# An antibody Fv against a Streptomyces SH3 domain-containing protein

The surface covered by this binder combined a cluster of aspartates with a neighbouring patch of aliphatic and aromatic side chains, spread over a short helix and nearby strands and loops. It belonged to an SH3 domain-containing protein from Streptomyces, and the binder was an antibody Fv. All structures and binding effects described here were computed, and none is an experimental finding.

Target sequence: MNTRSLTRVAATAAALAATVLIASPTAASAAPAAPRTAPARAALTSVYIWATGVNVRHDGADADCVFYPSRGTCPTVVATVSRTTAQAHCQREGETIRDSGYSNRWWTLVELADGRVGWVNNIYIQGGEKIAGVPDCSW

Starting Fv: VH: QVQLVQSGAEVKKPGASVKVSCKAFGYTSTNKRIHWVRQAPGQGLEWVGWIRLNSGDTNYAQKFQGRVTMTRDTSISTAYMELSRLRSDDTAVYYCARLTFDIFGPTLSAYWGQGTMVTVSS VL: DIQMTQSPSSVSASVGDRVTIACRASQSTKGLRNWYQQRPGKAPQLLIYTADKLQSGVPSRFSGSGSGTDFTLTINSLQPEDFATYYCQQRYQGIMTFGGGTKLEIK

Here is the predicted structure of the unmutated complex.
Amino acid sequence: MNTRSLTRVAATAAALAATVLIASPTAASAAPAAPRTAPARAALTSVYIWATGVNVRHDGADADCVFYPSRGTCPTVVATVSRTTAQAHCQREGETIRDSGYSNRWWTLVELADGRVGWVNNIYIQGGEKIAGVPDCSW
Amino acid sequence: QVQLVQSGAEVKKPGASVKVSCKAFGYTSTNKRIHWVRQAPGQGLEWVGWIRLNSGDTNYAQKFQGRVTMTRDTSISTAYMELSRLRSDDTAVYYCARLTFDIFGPTLSAYWGQGTMVTVSS
Amino acid sequence: DIQMTQSPSSVSASVGDRVTIACRASQSTKGLRNWYQQRPGKAPQLLIYTADKLQSGVPSRFSGSGSGTDFTLTINSLQPEDFATYYCQQRYQGIMTFGGGTKLEIK
């Protein structure tokens, strides 16, 4: 029983003796459990957010934010950062941001040192239009 | 798990307005975007717009600009869609919907209300 | 504006047949590309997302593929419960755009 399935009204206390069987015939085995329960997380690329007052944006689990990053689809500012390193998960096209004579349509999903995750437009990340070493998002 | 429950069917005359509700149940993020989609009898799906429950921000399909108003009541996690100056071709089932994606799963989940029939007839 | 052209508008097929439904976007957008199944009298249900990924609980006889402007839904070995209408969808900049639908009739 992985999850709970019992929905019964309680009865008053009943102490039951639990003389249970021994040995499950579980395997004997020789093979130790594999130490890997999940695939290793891919190494993330370190990126540098060079600007000041950069909003890191998410909208929780809202799919429109995840699949098209923009100020409109990702209105929640989960952090505001300046001149700091973050770990990049992936990058994806979204809203073109224009600032100070530059423009960029690419957004990078970053993880901050404290574990908060959100989108930053690449215009605020050191590097080119697309950030070298950051993969495209697989979705 | 999120569940969306809509108000009951409505019968209206041309020229009137209708207001449909969609209440969200389950673990609540602060950013609840609710989409509205309608379907006329025997026809396909048509996007009406969305509202974000926490902020009240909206985005309406061009076809409905000027006739649709979306509002919310955050205290009861409920979105509303009001369509005014009704005409017979507004007869449709109106659905609310939410789509979520967990980037670490990754897992996509789609939640639809049961639909609200709005009938516009003289 | 993005338009979604879905074909055929209806198809009649037998149990065990392979059915392919096509969808074309008027331009490539990198938006979220989904397929929905709608049974009579019910809300649409997500079948496939990101063009080729099956939603949890969807039988493996369903598959999706495509890139750019063209994507398809394939049902291998059609079953009686697959009688429904199927819709492609693209979500781009927070906007939903649906194809016109394909009614699948089982004979």

Numbering is sequential along each chain and follows no antibody scheme. Binder residues are labelled heavy or light, and all others belong to the target. Each mutant was built from the current lead, initially the starting Fv, and compared with it.

## The aspartate cluster and the hydrophobic patch

Heavy R33->A was flagged for a large predicted loss of affinity. In CDR-H1, the arginine had formed salt bridges with target D59, D62 and D64 and a hydrogen bond to the backbone of T73. The alanine mutant could not be placed reliably on the target. A methyl group offers neither charge nor reach, which probably left the aspartates without a central partner. The arginine stayed.

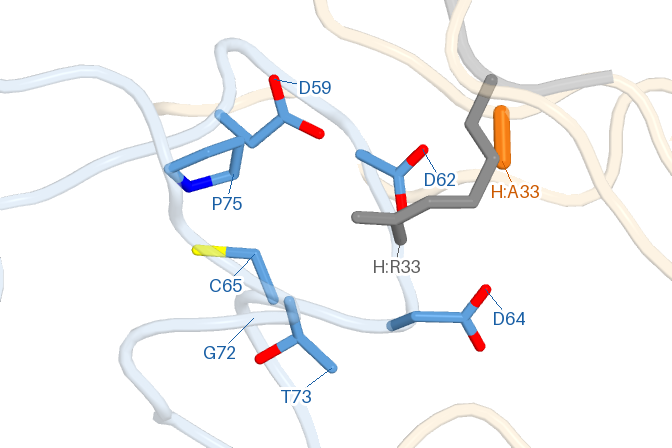
Heavy R33->A laid onto the earlier design's pose, with the old side chain in gray, the new one in orange and target residues, including D59, D62, D64 and T73, in blue. Throughout, dashed lines are the polar contacts of just the one model drawn; the text follows the consensus of the predictions, so the two can differ.

When heavy I103->F was applied, predicted binding remained about the same. This CDR-H3 isoleucine had rested against target V66, L109 and W139. Phenylalanine kept L109 and W139 but exchanged V66 for H58 and V117, while heavy R52 gained a hydrogen bond to T76. The patch seemed to accommodate a larger hydrophobic group without rewarding it, and the replacement was not kept.

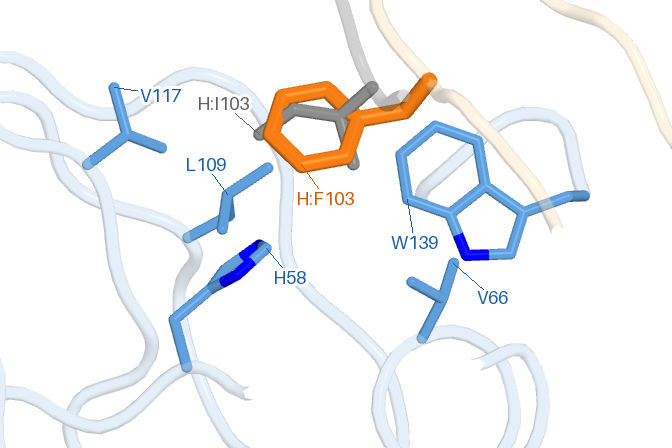
Heavy I103->F among target H58, V66, L109, V117 and W139.

Heavy F101->D appeared detrimental to predicted binding. The phenylalanine, also in CDR-H3, had nestled among target A63, V66, F67 and W139, with a main-chain hydrogen bond to the backbone of A61. With aspartate, no dependable binding arrangement emerged. Burying a carboxylate among nonpolar groups is costly, and the nearby target acids may have added repulsion. The current lead was unchanged.

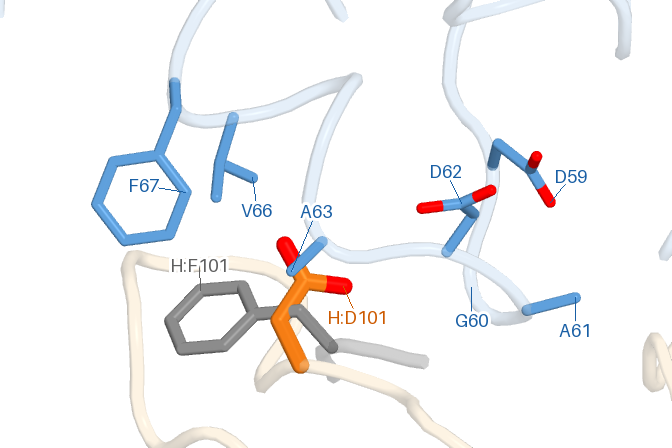
Heavy F101->D near target A61, A63, V66 and F67.

Given heavy L99->V + heavy F101->E + light T50->I, the Fv was expected to bind the target worse. Heavy L99 had lain against target A63 and shared a backbone hydrogen bond with it, while light T50 in CDR-L2 had touched F67. The mutant's position on the target was too uncertain to assign new contacts. Another acid in place of heavy F101 was a plausible cause, although the other replacements could have contributed. None was carried forward.

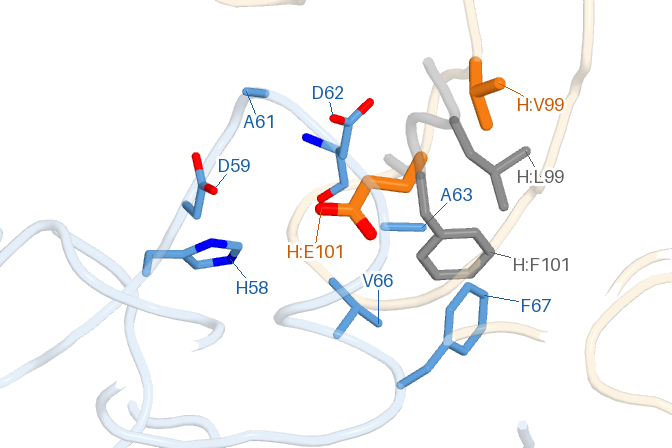
Heavy L99->V + heavy F101->E beside target A61, D62, A63, V66 and F67.

Predicted binding after heavy R33->K was greatly improved. Lysine gave up the arginine's links to target D59 and T73, but kept salt bridges with D62 and D64 and fitted closely against both. Heavy R98 also gained a salt bridge to D62. Together with the alanine result, this suggested that the site favored a positive charge, and that a compact ammonium group suited it better than a broad guanidinium. This mutant became the current lead.

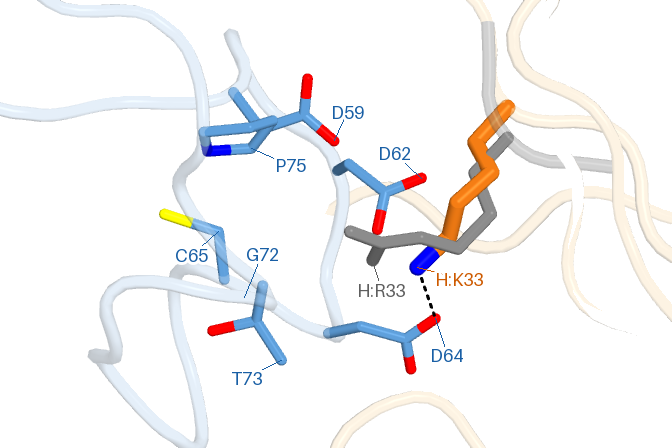
Heavy R33->K facing target D59, D62, D64 and T73.

## The loops around the aspartates

Light M96->W drew a flag for a large drop in computed affinity. The CDR-L3 methionine had made no consistent target contact, and tryptophan only grazed D64. Heavy R52 gained a salt bridge to D62 but lost its hydrogen bond to the G72 backbone, and heavy R98 lost its bridge to D62. Packing against A63 passed from heavy L99 to light R91. The bulky indole may therefore have disturbed its neighbours while offering little itself. Methionine was retained.

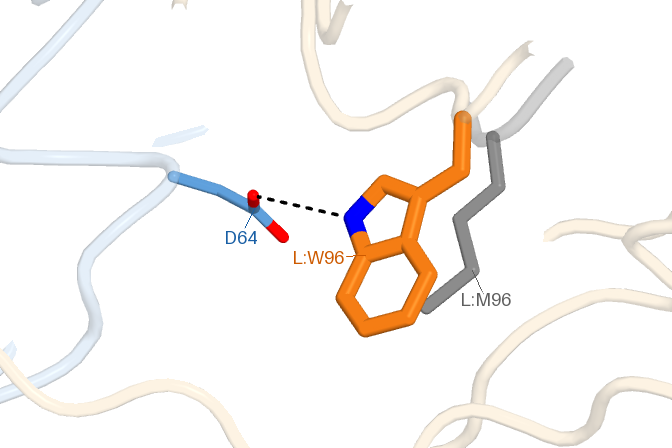
Light M96->W near target D64.

With heavy N31->K + heavy R52->E + light Y92->W applied, binding was predicted to weaken sharply. Heavy R52 in CDR-H2 had paired with target D59, hydrogen-bonded to the G72 backbone and leaned on P75. Glutamate instead put a negative charge close to D59. Heavy position 31 still only brushed D59 and T76, and light position 92 still met Y68. The Fv shifted, costing heavy L99 its hold on A63 and heavy K33 its packing against D64. Repulsion was the likeliest explanation, though it was not tested alone, and the mutant was set aside.

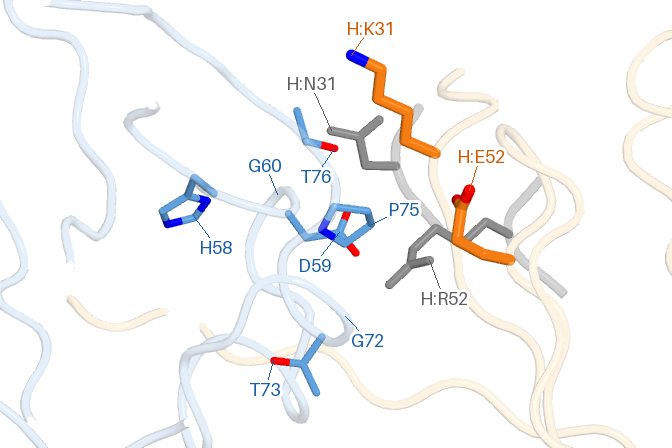
Heavy N31->K + heavy R52->E alongside target D59, G72, P75 and T76.

Heavy R98->S appeared inconsequential for modelled binding. At the base of CDR-H3, serine lost the arginine's salt bridge to target D62 and made no lasting contact of its own, and the Fv moved on the target. The bridge seemed dispensable, perhaps because heavy K33 already paired with D62. Salt bridges often repay little more than the cost of stripping water from their charges. The current lead kept its arginine.

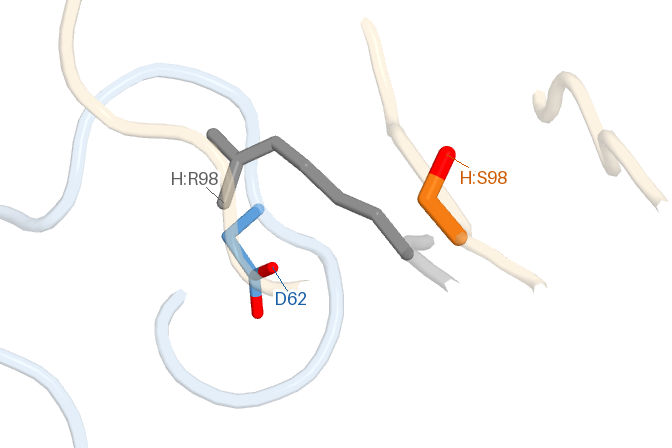
Heavy R98->S beside target D62.

An Fv given heavy R52->L + light T50->S + light Y92->F was predicted to bind less well. Leucine preserved the contact with target P75 but could not reproduce the polar bonds to D59 and G72. Light S50 scarcely reached F67, against which threonine had packed, whereas light F92 stayed on Y68. Heavy K33 also lost its packing against D64, and heavy R98 its bridge to D62. Either the lost charge or the thinner packing could have mattered, and the combination was dropped.

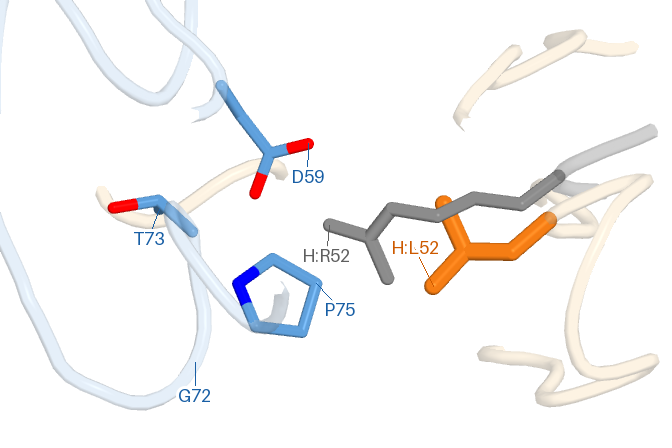
Heavy R52->L with target D59, G72, T73 and P75.

Computed binding after heavy L99->V alone was reduced. Leucine's packing and backbone hydrogen bond with target A63 gave way to glancing contacts with A61, D62 and A63. Target D62 also lost its packing with heavy K33 and its salt bridge with heavy R98. Valine is shorter and branches next to the main chain, so it may have altered how this stretch of CDR-H3 sat against the helix. Leucine remained in place.

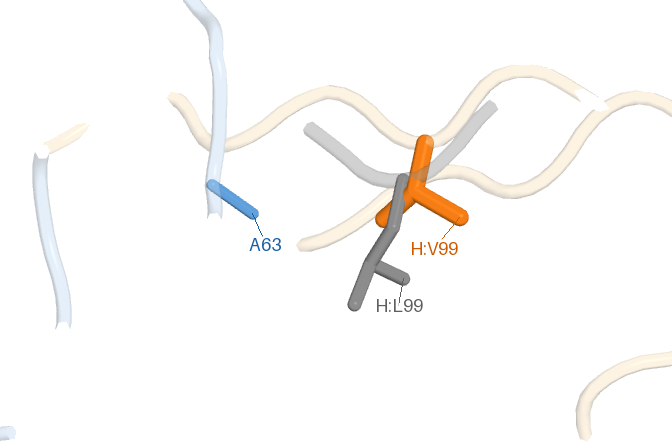
Heavy L99->V next to target A63.

## The rim and the central helix

The flag on heavy N31->S + heavy I103->V + light K30->N was a predicted affinity gain. Heavy S31 hydrogen-bonded to target D59, which asparagine had only skimmed in the current lead. Heavy V103 preserved the contacts with V66, L109 and W139 using a smaller side chain. In CDR-L1, light position 30 traded packing against E93 for a backbone hydrogen bond with R92. The new polar contacts may have helped, but no single replacement could be credited. All were carried into the current lead.

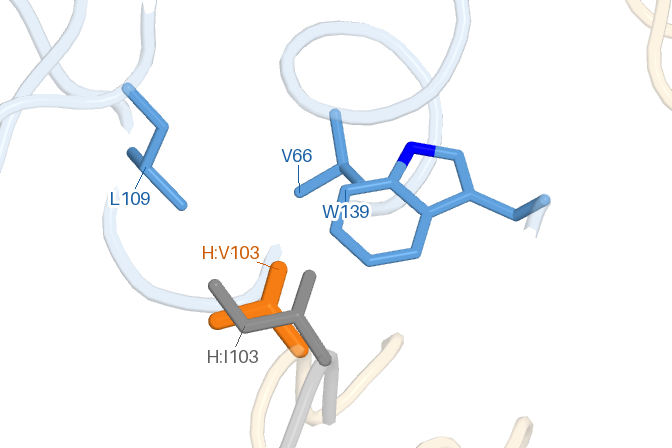
Heavy I103->V against target V66, L109 and W139.

When light R91->S was applied, modelled binding strengthened. The CDR-L3 arginine had formed a salt bridge with target D64, which serine hardly touched. Heavy P106 gained packing against W139, but heavy K33 lost its bridge to D62 and its packing against D64, and heavy L99 its packing against A63. These contacts did not readily explain the gain. Possibly D64, already served by heavy K33 and heavy H35, had little use for another bulky cation. This mutant became the current lead.

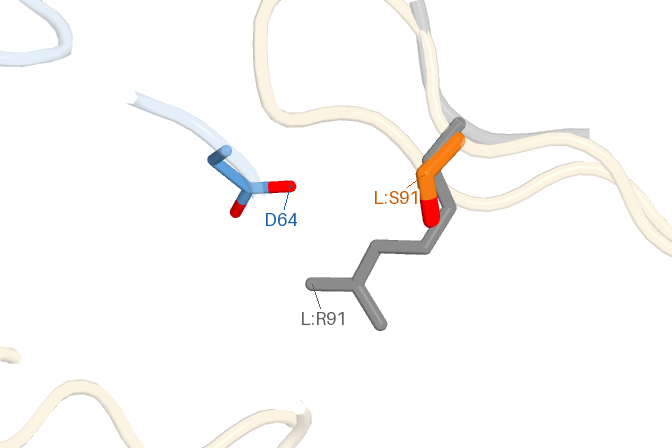
Light R91->S beside target D64.

Heavy S31->K + heavy R52->L + heavy F101->K appeared harmful to predicted binding. Heavy positions 31 and 52 both lost their bonds to target D59, and the leucine made only faint contact with P75. Heavy K101 kept the backbone bond to A61 and touched V66 and F67, but no longer covered A63 or W139. As the Fv shifted, heavy K33 regained contacts with D62 and D64 and heavy L108 met F67, while heavy R98 and heavy P106 lost their partners. The damage probably involved both the acidic and hydrophobic surfaces, and the current lead stood.

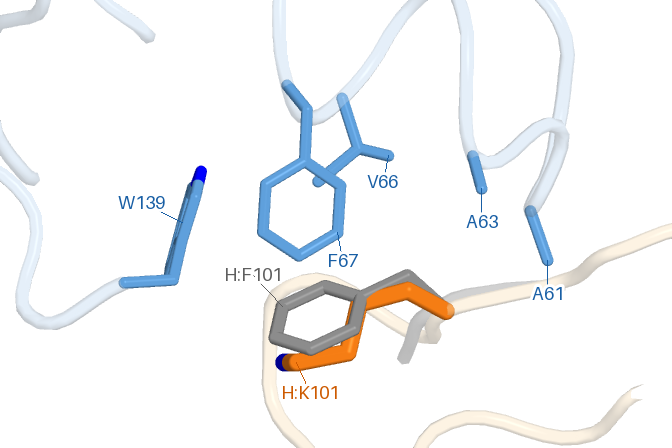
Heavy F101->K among target A61, A63, V66, F67 and W139.

Given heavy R98->K, the Fv was expected to bind about as well as before. Lysine preserved the arginine's salt bridge with target D62. As with the earlier serine, the result suggested a tolerant position, and the replacement was not adopted.

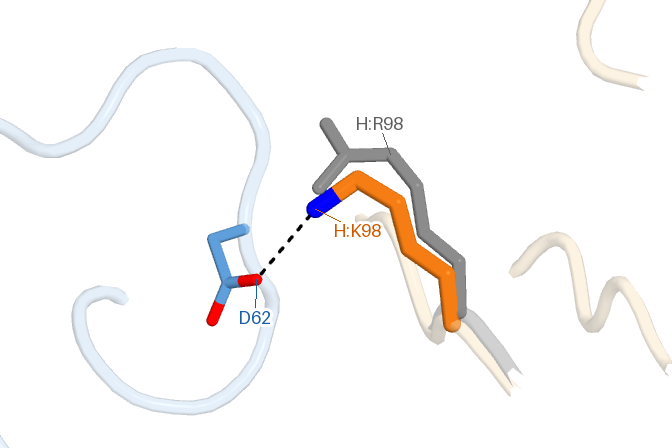
Heavy R98->K facing target D62.

## The whole interface

The best design of the series carried heavy N31->S + heavy R33->K + heavy I103->V + light K30->N + light R91->S. Its predicted binding was far better than that of the starting Fv, and its interface was modelled with confidence.

Its sequences: VH: QVQLVQSGAEVKKPGASVKVSCKAFGYTSTSKKIHWVRQAPGQGLEWVGWIRLNSGDTNYAQKFQGRVTMTRDTSISTAYMELSRLRSDDTAVYYCARLTFDVFGPTLSAYWGQGTMVTVSS VL: DIQMTQSPSSVSASVGDRVTIACRASQSTNGLRNWYQQRPGKAPQLLIYTADKLQSGVPSRFSGSGSGTDFTLTINSLQPEDFATYYCQQSYQGIMTFGGGTKLEIK

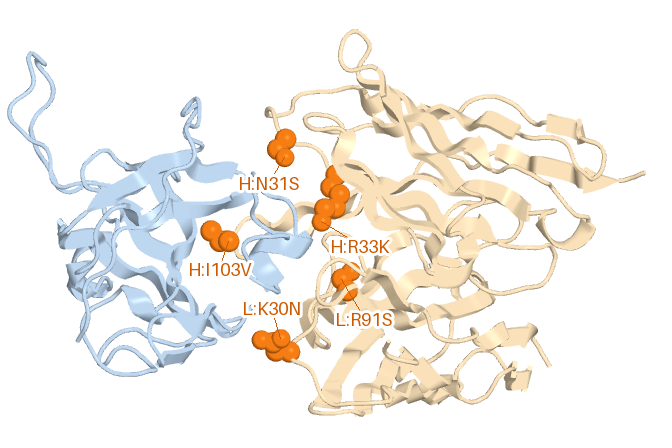
The whole final complex, with the target in pale blue, the binder in pale orange and the side chains that differ from the start as orange spheres.

At the aspartate cluster, the predictions favored well-placed positive charge. The clearest preference was for lysine at heavy 33, beside target D62 and D64, where heavy H35 also supplied a hydrogen bond to D64. Arginine at heavy 52 and serine at heavy 31 suited D59, although that evidence came only from combined replacements. More charge was not always better: heavy 98 was tolerant, and light 91 did better with a small serine than with arginine.

On the hydrophobic patch, the predictions favored an aromatic phenylalanine at heavy 101 and leucine at heavy 99, with their backbone bonds to target A61 and A63 intact. Heavy 103 accepted nonpolar side chains of different sizes, while light L32, light T50 and light Y92 covered F67 and Y68. The changes to avoid were removing the charge at heavy 33, placing an acid at heavy 101 or probably heavy 52, shortening heavy 99 to valine, and putting a bulky tryptophan at light 96.